# Mutating a nanobody against PemK

The starting design is a nanobody that sits against strands and loops of the bacterial mRNA interferase PemK.

Nanobody sequence: QVQLVQSGGGLVQAGGSLRLSCAASVRDFRSYIVGWYRQAPGKQRELVADILSGGYTNYADSGKGRFTISRDNAKNTVYLQMNRLKPEDTAVYYCHAMDWSDDIDDAWGQGTQVTVSS

PemK sequence: MKHEAGRVVLIPFPFSDPKSQKKRPVLMLTAPDGFGDFIALAITSKGYHANAVTLVQDDMEEGVLPKPSWIRTDKVFTLSHDFIVSMVGRVSGKVVEQAVMGLCNKVSA

Predicted structure:
Amino acid sequence: MKHEAGRVVLIPFPFSDPKSQKKRPVLMLTAPDGFGDFIALAITSKGYHANAVTLVQDDMEEGVLPKPSWIRTDKVFTLSHDFIVSMVGRVSGKVVEQAVMGLCNKVSA
Amino acid sequence: QVQLVQSGGGLVQAGGSLRLSCAASVRDFRSYIVGWYRQAPGKQRELVADILSGGYTNYADSGKGRFTISRDNAKNTVYLQMNRLKPEDTAVYYCHAMDWSDDIDDAWGQGTQVTVSS
């Protein structure tokens, strides 16, 4: 099973509680490292124009997006691949680039 | 909130089959990840399978190859077909719906007993 940048996966939420039965979507920005950790951004359906990259079905190269969503470029996490509970799909490389640029703009201000 | 009404279940001999159904009372069923969990006596509730609106499925290892999850978005219903049942499958099965939105709580069905006799 390969998880990689551009994958959309479900993780137990809150992210600090891997035993939670609640799940939230995240966009993987990196593949898991040697310890199984990856960097991810939260995905929401609430729309935050100032800090979010839009995500619609046409942006998905694999899988089905349940509804129009936004990638929060200001909600970054390091997460363990061991706690991925579901695969949702994969976004285009263009979307990954937009998300990375949004994150970089936020943290370099 | 979301109401989930389950049907199906019951007593079956090992090797037999059962089909579980779960109907959701929601306007936007397509925005939900729906599926099934089970809980055996003395054990934690565990995922059996879930399915997204586009048909992408995830299965727990314990039922993989024997269980098939499906959904009918027009009827707001999710199904679990369980074949080649084993005594170890004996549990209360719960329908579960998780909205993709981060401001809506998960919903659970009332549970249905599945008992597999040897």

Numbering is sequential along each chain, with no antibody scheme. In CDR3, W100 lies against PemK P25, L65, P66, K67 and V88, while D99 and D105 form salt bridges with PemK K67 and K22, respectively. In CDR2, D50 pairs with PemK K23, and L52, Y56 and N58 cover the target's S86–V88 strand. All structures and effects on binding described here are computed, not measured. The starting design is the current lead until another overtakes it.

1. What does H96D/W100E do? It comes out far behind in the prediction, with no reliable pose. H96 only grazes PemK K23, but W100 covers a largely nonpolar patch. Swapping that ring for a charged carboxylate is the likelier cause, although the two mutations are not separated.

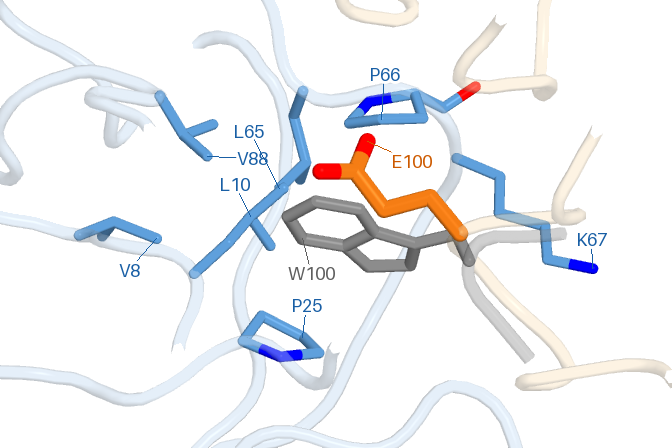
W100E is laid onto the earlier pose near PemK P25, P66 and V88, with the old side chain gray, the new one orange and target residues blue. Only one of the repeated predictions is pictured each time, with dashes for its possible hydrogen bonds; the text follows the consensus of the predictions, so the two can differ.

2. How does Y56M/W100L/D102H fare? This design also falls far behind and cannot be placed with confidence. Leucine is nonpolar but offers less surface than W100 and cannot make its hydrogen bond to PemK S69. Y56's contact with PemK M87 and D102's hydrogen bond to PemK T44 may suffer too.

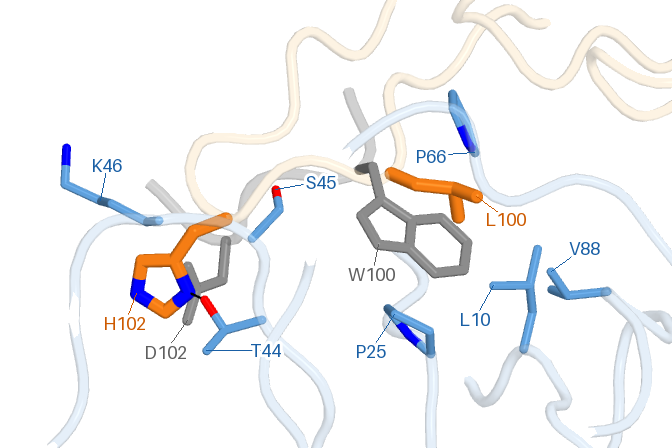
W100L and D102H are shown with PemK P25, T44, K46 and V88.

3. Where does G54M/D102Y land? Behind the current lead, with an uncertain pose. G54 barely reaches PemK V64, while D102 lies against PemK T44 and K46. A small acid plausibly suits that hydroxyl and lysine better than tyrosine does, though added bulk at either position could be responsible.

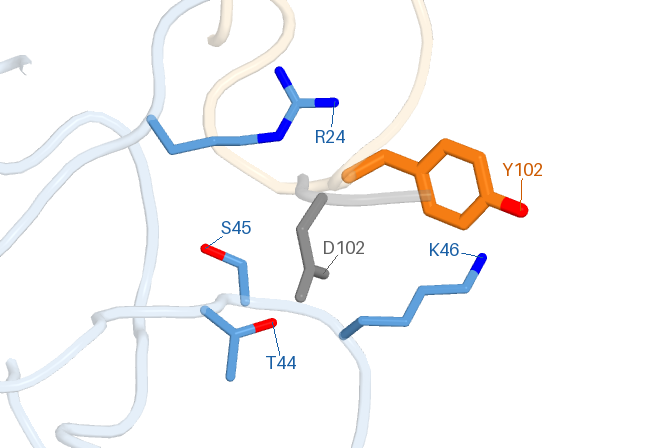
D102Y appears beside PemK R24, T44, S45 and K46.

4. What follows from I33W/S101R/D102Q? The prediction puts it far behind, without a dependable pose. Tryptophan may crowd PemK L10, where I33 rests. Arginine adds positive charge near PemK K67 and glutamine removes negative charge near PemK K46, probably a poor match for this basic surface.

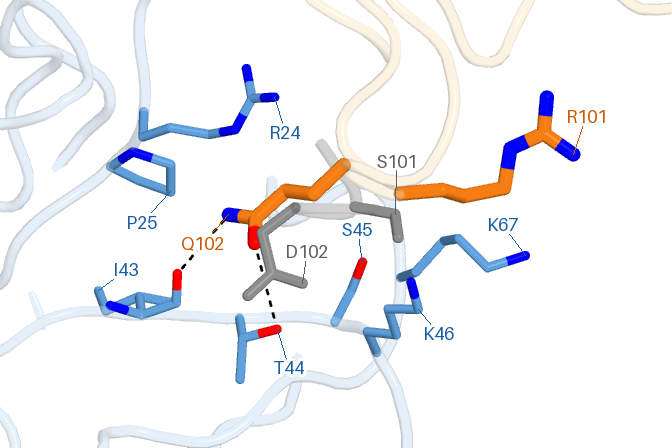
D102Q and S101R are drawn with PemK T44, S45, K46 and K67.

5. How does G54D/Y56G/D106S compare? It comes out behind, and its placement is unclear. G54 and D106 only brush the target, whereas Y56 rests on PemK M87. Removing that ring may be the main cost, but the new acid near PemK V64 could contribute.

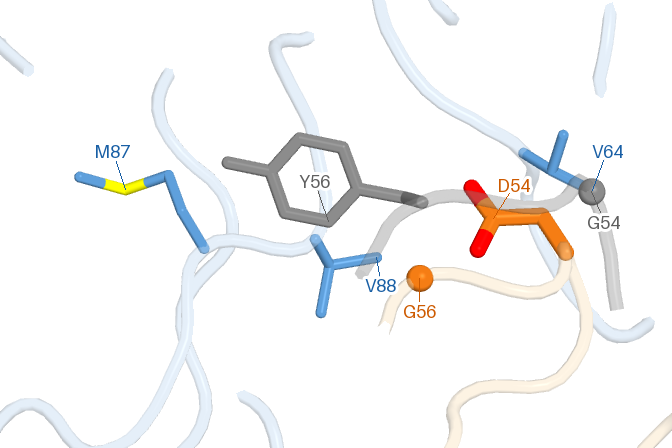
Y56G and G54D are shown near PemK V64, M87 and V88.

6. What happens with S31T/Y56W? It finishes about level, so the current lead stays. T31 meets PemK K67, while W56 spreads over PemK M1, E62, G63 and G89 and hydrogen-bonds to the target's M87 backbone. Elsewhere, Q44 gains PemK K19 and D103 loses PemK K46. The wider footprint brings no clear predicted benefit.

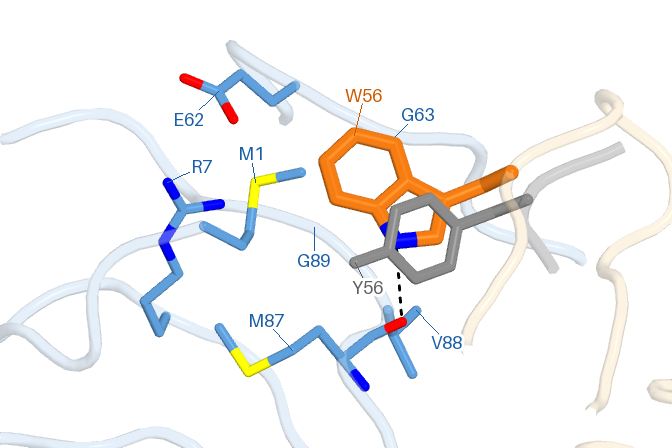
Y56W appears with PemK M1, E62, G63, M87 and G89.

7. What is the result of G54L/D102T? The design ends far behind in the prediction, with no trustworthy pose. Threonine can still hydrogen-bond but lacks the charge D102 holds beside PemK K46. That loss may matter, though leucine near PemK V64 cannot be ruled out from this design.

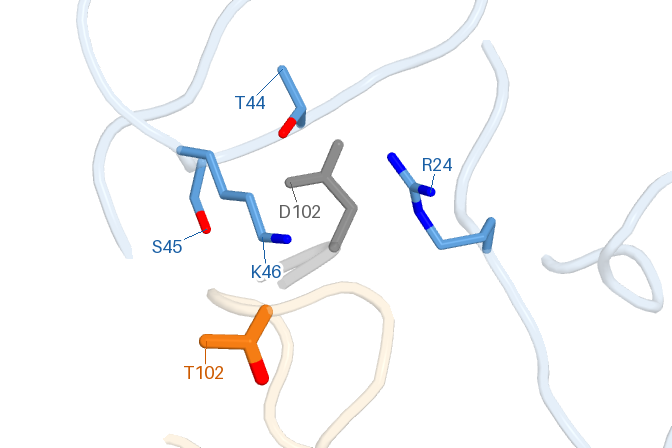
D102T is drawn beside PemK R24, T44, S45 and K46.

8. Where does M98L/S101L finish? About even with the current lead, and it is not kept. S101 scarcely meets the target, but L101 contacts PemK P25, I43, T44, S45 and K67. L98 trades PemK L10 for K22, and hydrogen bonds from Y37 to PemK K23 and D50 to PemK S86 disappear. Gains and losses may cancel.

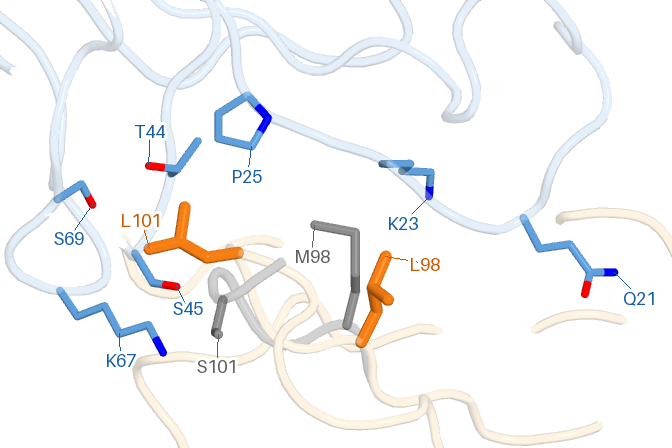
S101L and M98L are shown with PemK K23, P25, T44 and K67.

9. What does L52I/G54L/Y56L change? Little in the prediction, so the current lead remains. I52 retains contact with PemK V88, L56 exchanges PemK M87 for G63 and V88, and L54 finds no lasting partner. Tolerance of G54L here suggests that D102T was the larger problem in design 7.

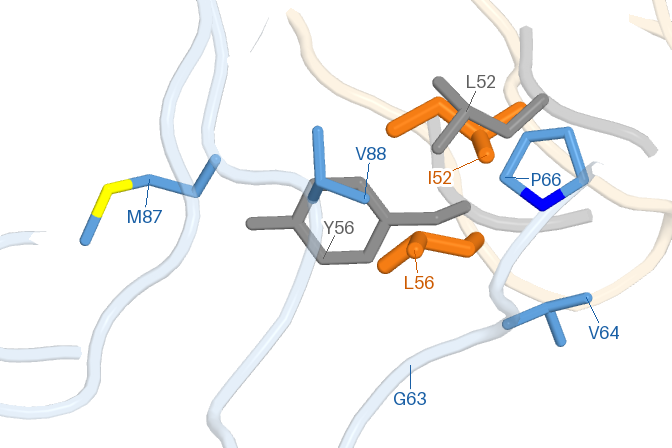
Y56L and L52I appear near PemK G63, M87 and V88.

10. How does I104T/D106S fare? It comes out ahead and becomes the current lead. Neither new residue holds a steady target contact, and of the old pair only D106 grazed PemK. The pose shifts, bringing Y37, M98 and W100 against PemK Q21, K22 and V8, respectively, while some hydrogen bonds are lost. The benefit seems indirect.

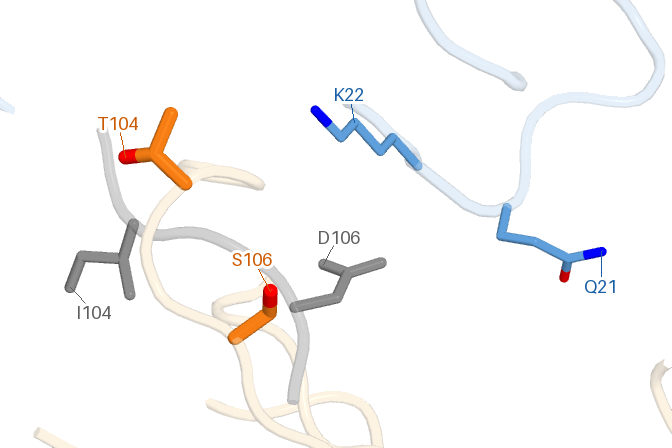
D106S and I104T are drawn with PemK Q21 and K22.

11. What does R30F/S101L do on this new background? It drops far behind in the prediction. F30 settles on PemK V64 and P66, and L101 broadens its contacts but gives up serine's hydrogen bonds to PemK S45. D102 also loses its salt bridge to PemK K46. These polar losses, or the removal of R30 itself, may outweigh the added packing.

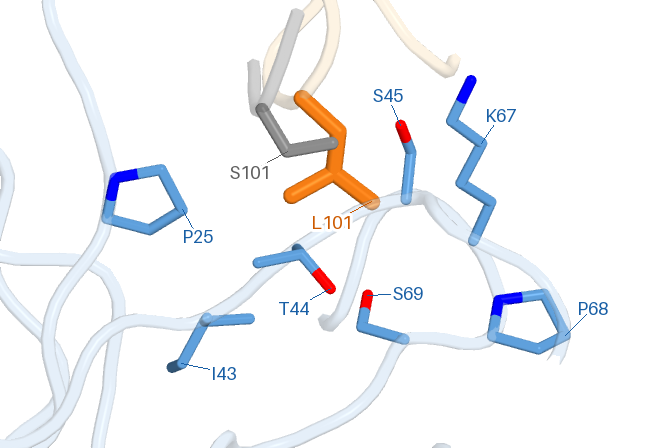
S101L is shown among PemK P25, I43, T44, S45, K67 and S69.

12. Where does Y56I/N58D/S101L land? Ahead, and all three mutations carry forward. D58 replaces a hydrogen bond to the PemK V85 backbone with a salt bridge to PemK K23, while I56 sheds most of tyrosine's contacts. L101 touches the same residues as in design 11, suggesting that the accompanying mutations account for the different outcomes.

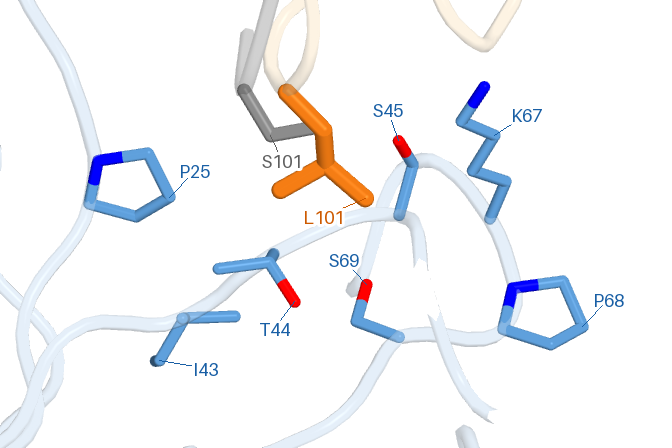
S101L appears with PemK P25, I43, T44, S45, K67 and S69.

13. How does L101K/D102E compare? The prediction leaves it far behind the current lead. E102 gains a hydrogen bond to PemK T44, but K101 loses leucine's contacts with PemK I43 and K67. A positive charge is probably unwelcome in this partly nonpolar site bordered by lysine.

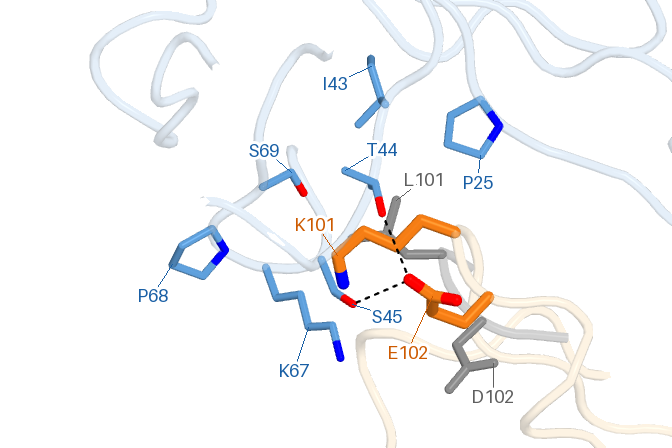
L101K and D102E are drawn near PemK I43, T44, S45 and K67.

14. What happens with R30F/L101H? It comes out behind. H101 hydrogen-bonds to PemK R24 and S69 but loses leucine's contact with PemK P25, and F30 again covers PemK V64 and P66. Both designs containing R30F trail, which casts suspicion on it, although its contacts do not explain why.

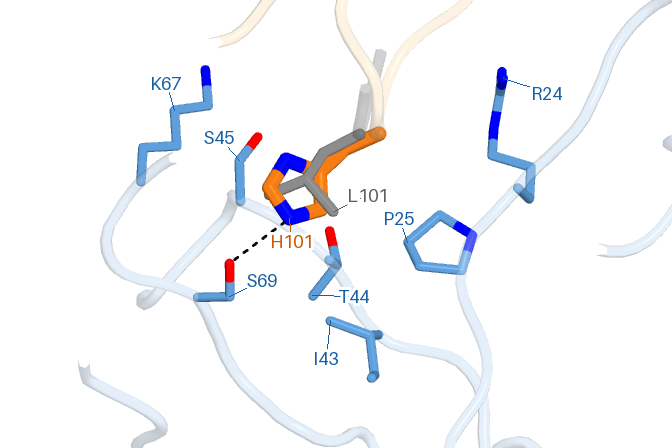
L101H is shown with PemK R24, P25, I43 and S69.

15. What follows from L52M/G54D/D58L? This design finishes far behind, with no convincing pose. Leucine cannot reproduce D58's salt bridge to PemK K23, and methionine may disturb L52's fit against PemK L10 and V88. G54D, also present in design 5, could add to the cost.

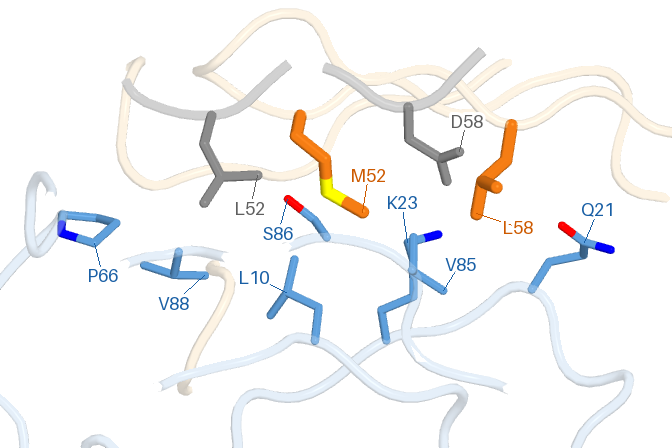
L52M and D58L appear beside PemK L10, K23 and V88.

16. Where does G54S/M98Y stand? It moves ahead in the prediction and becomes the current lead. M98 had only glancing contact with PemK K23, whereas Y98 lies against PemK K22 and K23 and hydrogen-bonds to the latter's backbone. S54 now rests on PemK V64. An aromatic ring suits the long hydrocarbon stems of lysines, but either mutation may contribute.

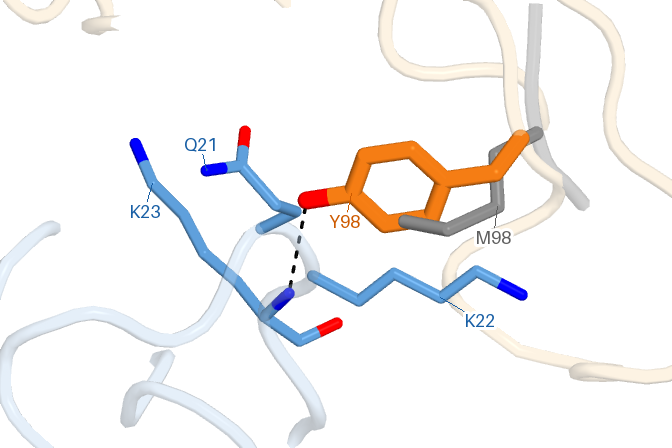
M98Y is drawn with PemK Q21, K22 and K23.

Design 16 is the best overall and comes out far ahead of the start, with a confidently predicted interface. It carries G54S/Y56I/N58D/M98Y/S101L/I104T/D106S.

Final sequence: QVQLVQSGGGLVQAGGSLRLSCAASVRDFRSYIVGWYRQAPGKQRELVADILSSGITDYADSGKGRFTISRDNAKNTVYLQMNRLKPEDTAVYYCHAYDWLDDTDSAWGQGTQVTVSS

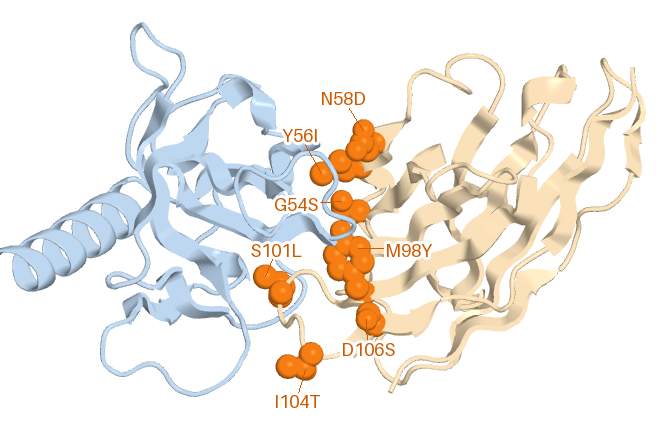
The whole final complex shows PemK in pale blue, the nanobody in pale orange and side chains that differ from the start as orange spheres.

The predictions favor a nonpolar CDR3 center surrounded by acids. In the final model, W100 covers PemK L10, P25, P66 and V88. L101 lies against PemK L65–K67 and makes backbone hydrogen bonds to PemK R24, T44 and S45, while Y98 supplies a ring beside PemK K22 and K23. Around them, D50 and D58 pair with PemK K23, D99 pairs with PemK K67, and D102 sits against PemK K46. Small polar residues fit at nanobody positions 54, 104 and 106, and position 56 accepts several hydrophobic side chains.

The predictions argue against replacing W100 or D102, putting a positive charge at nanobody position 101, or introducing R30F or G54D, although none of these changes is tested alone. They appear to reward matching PemK's lysines and nonpolar patch more than simply enlarging the contact surface.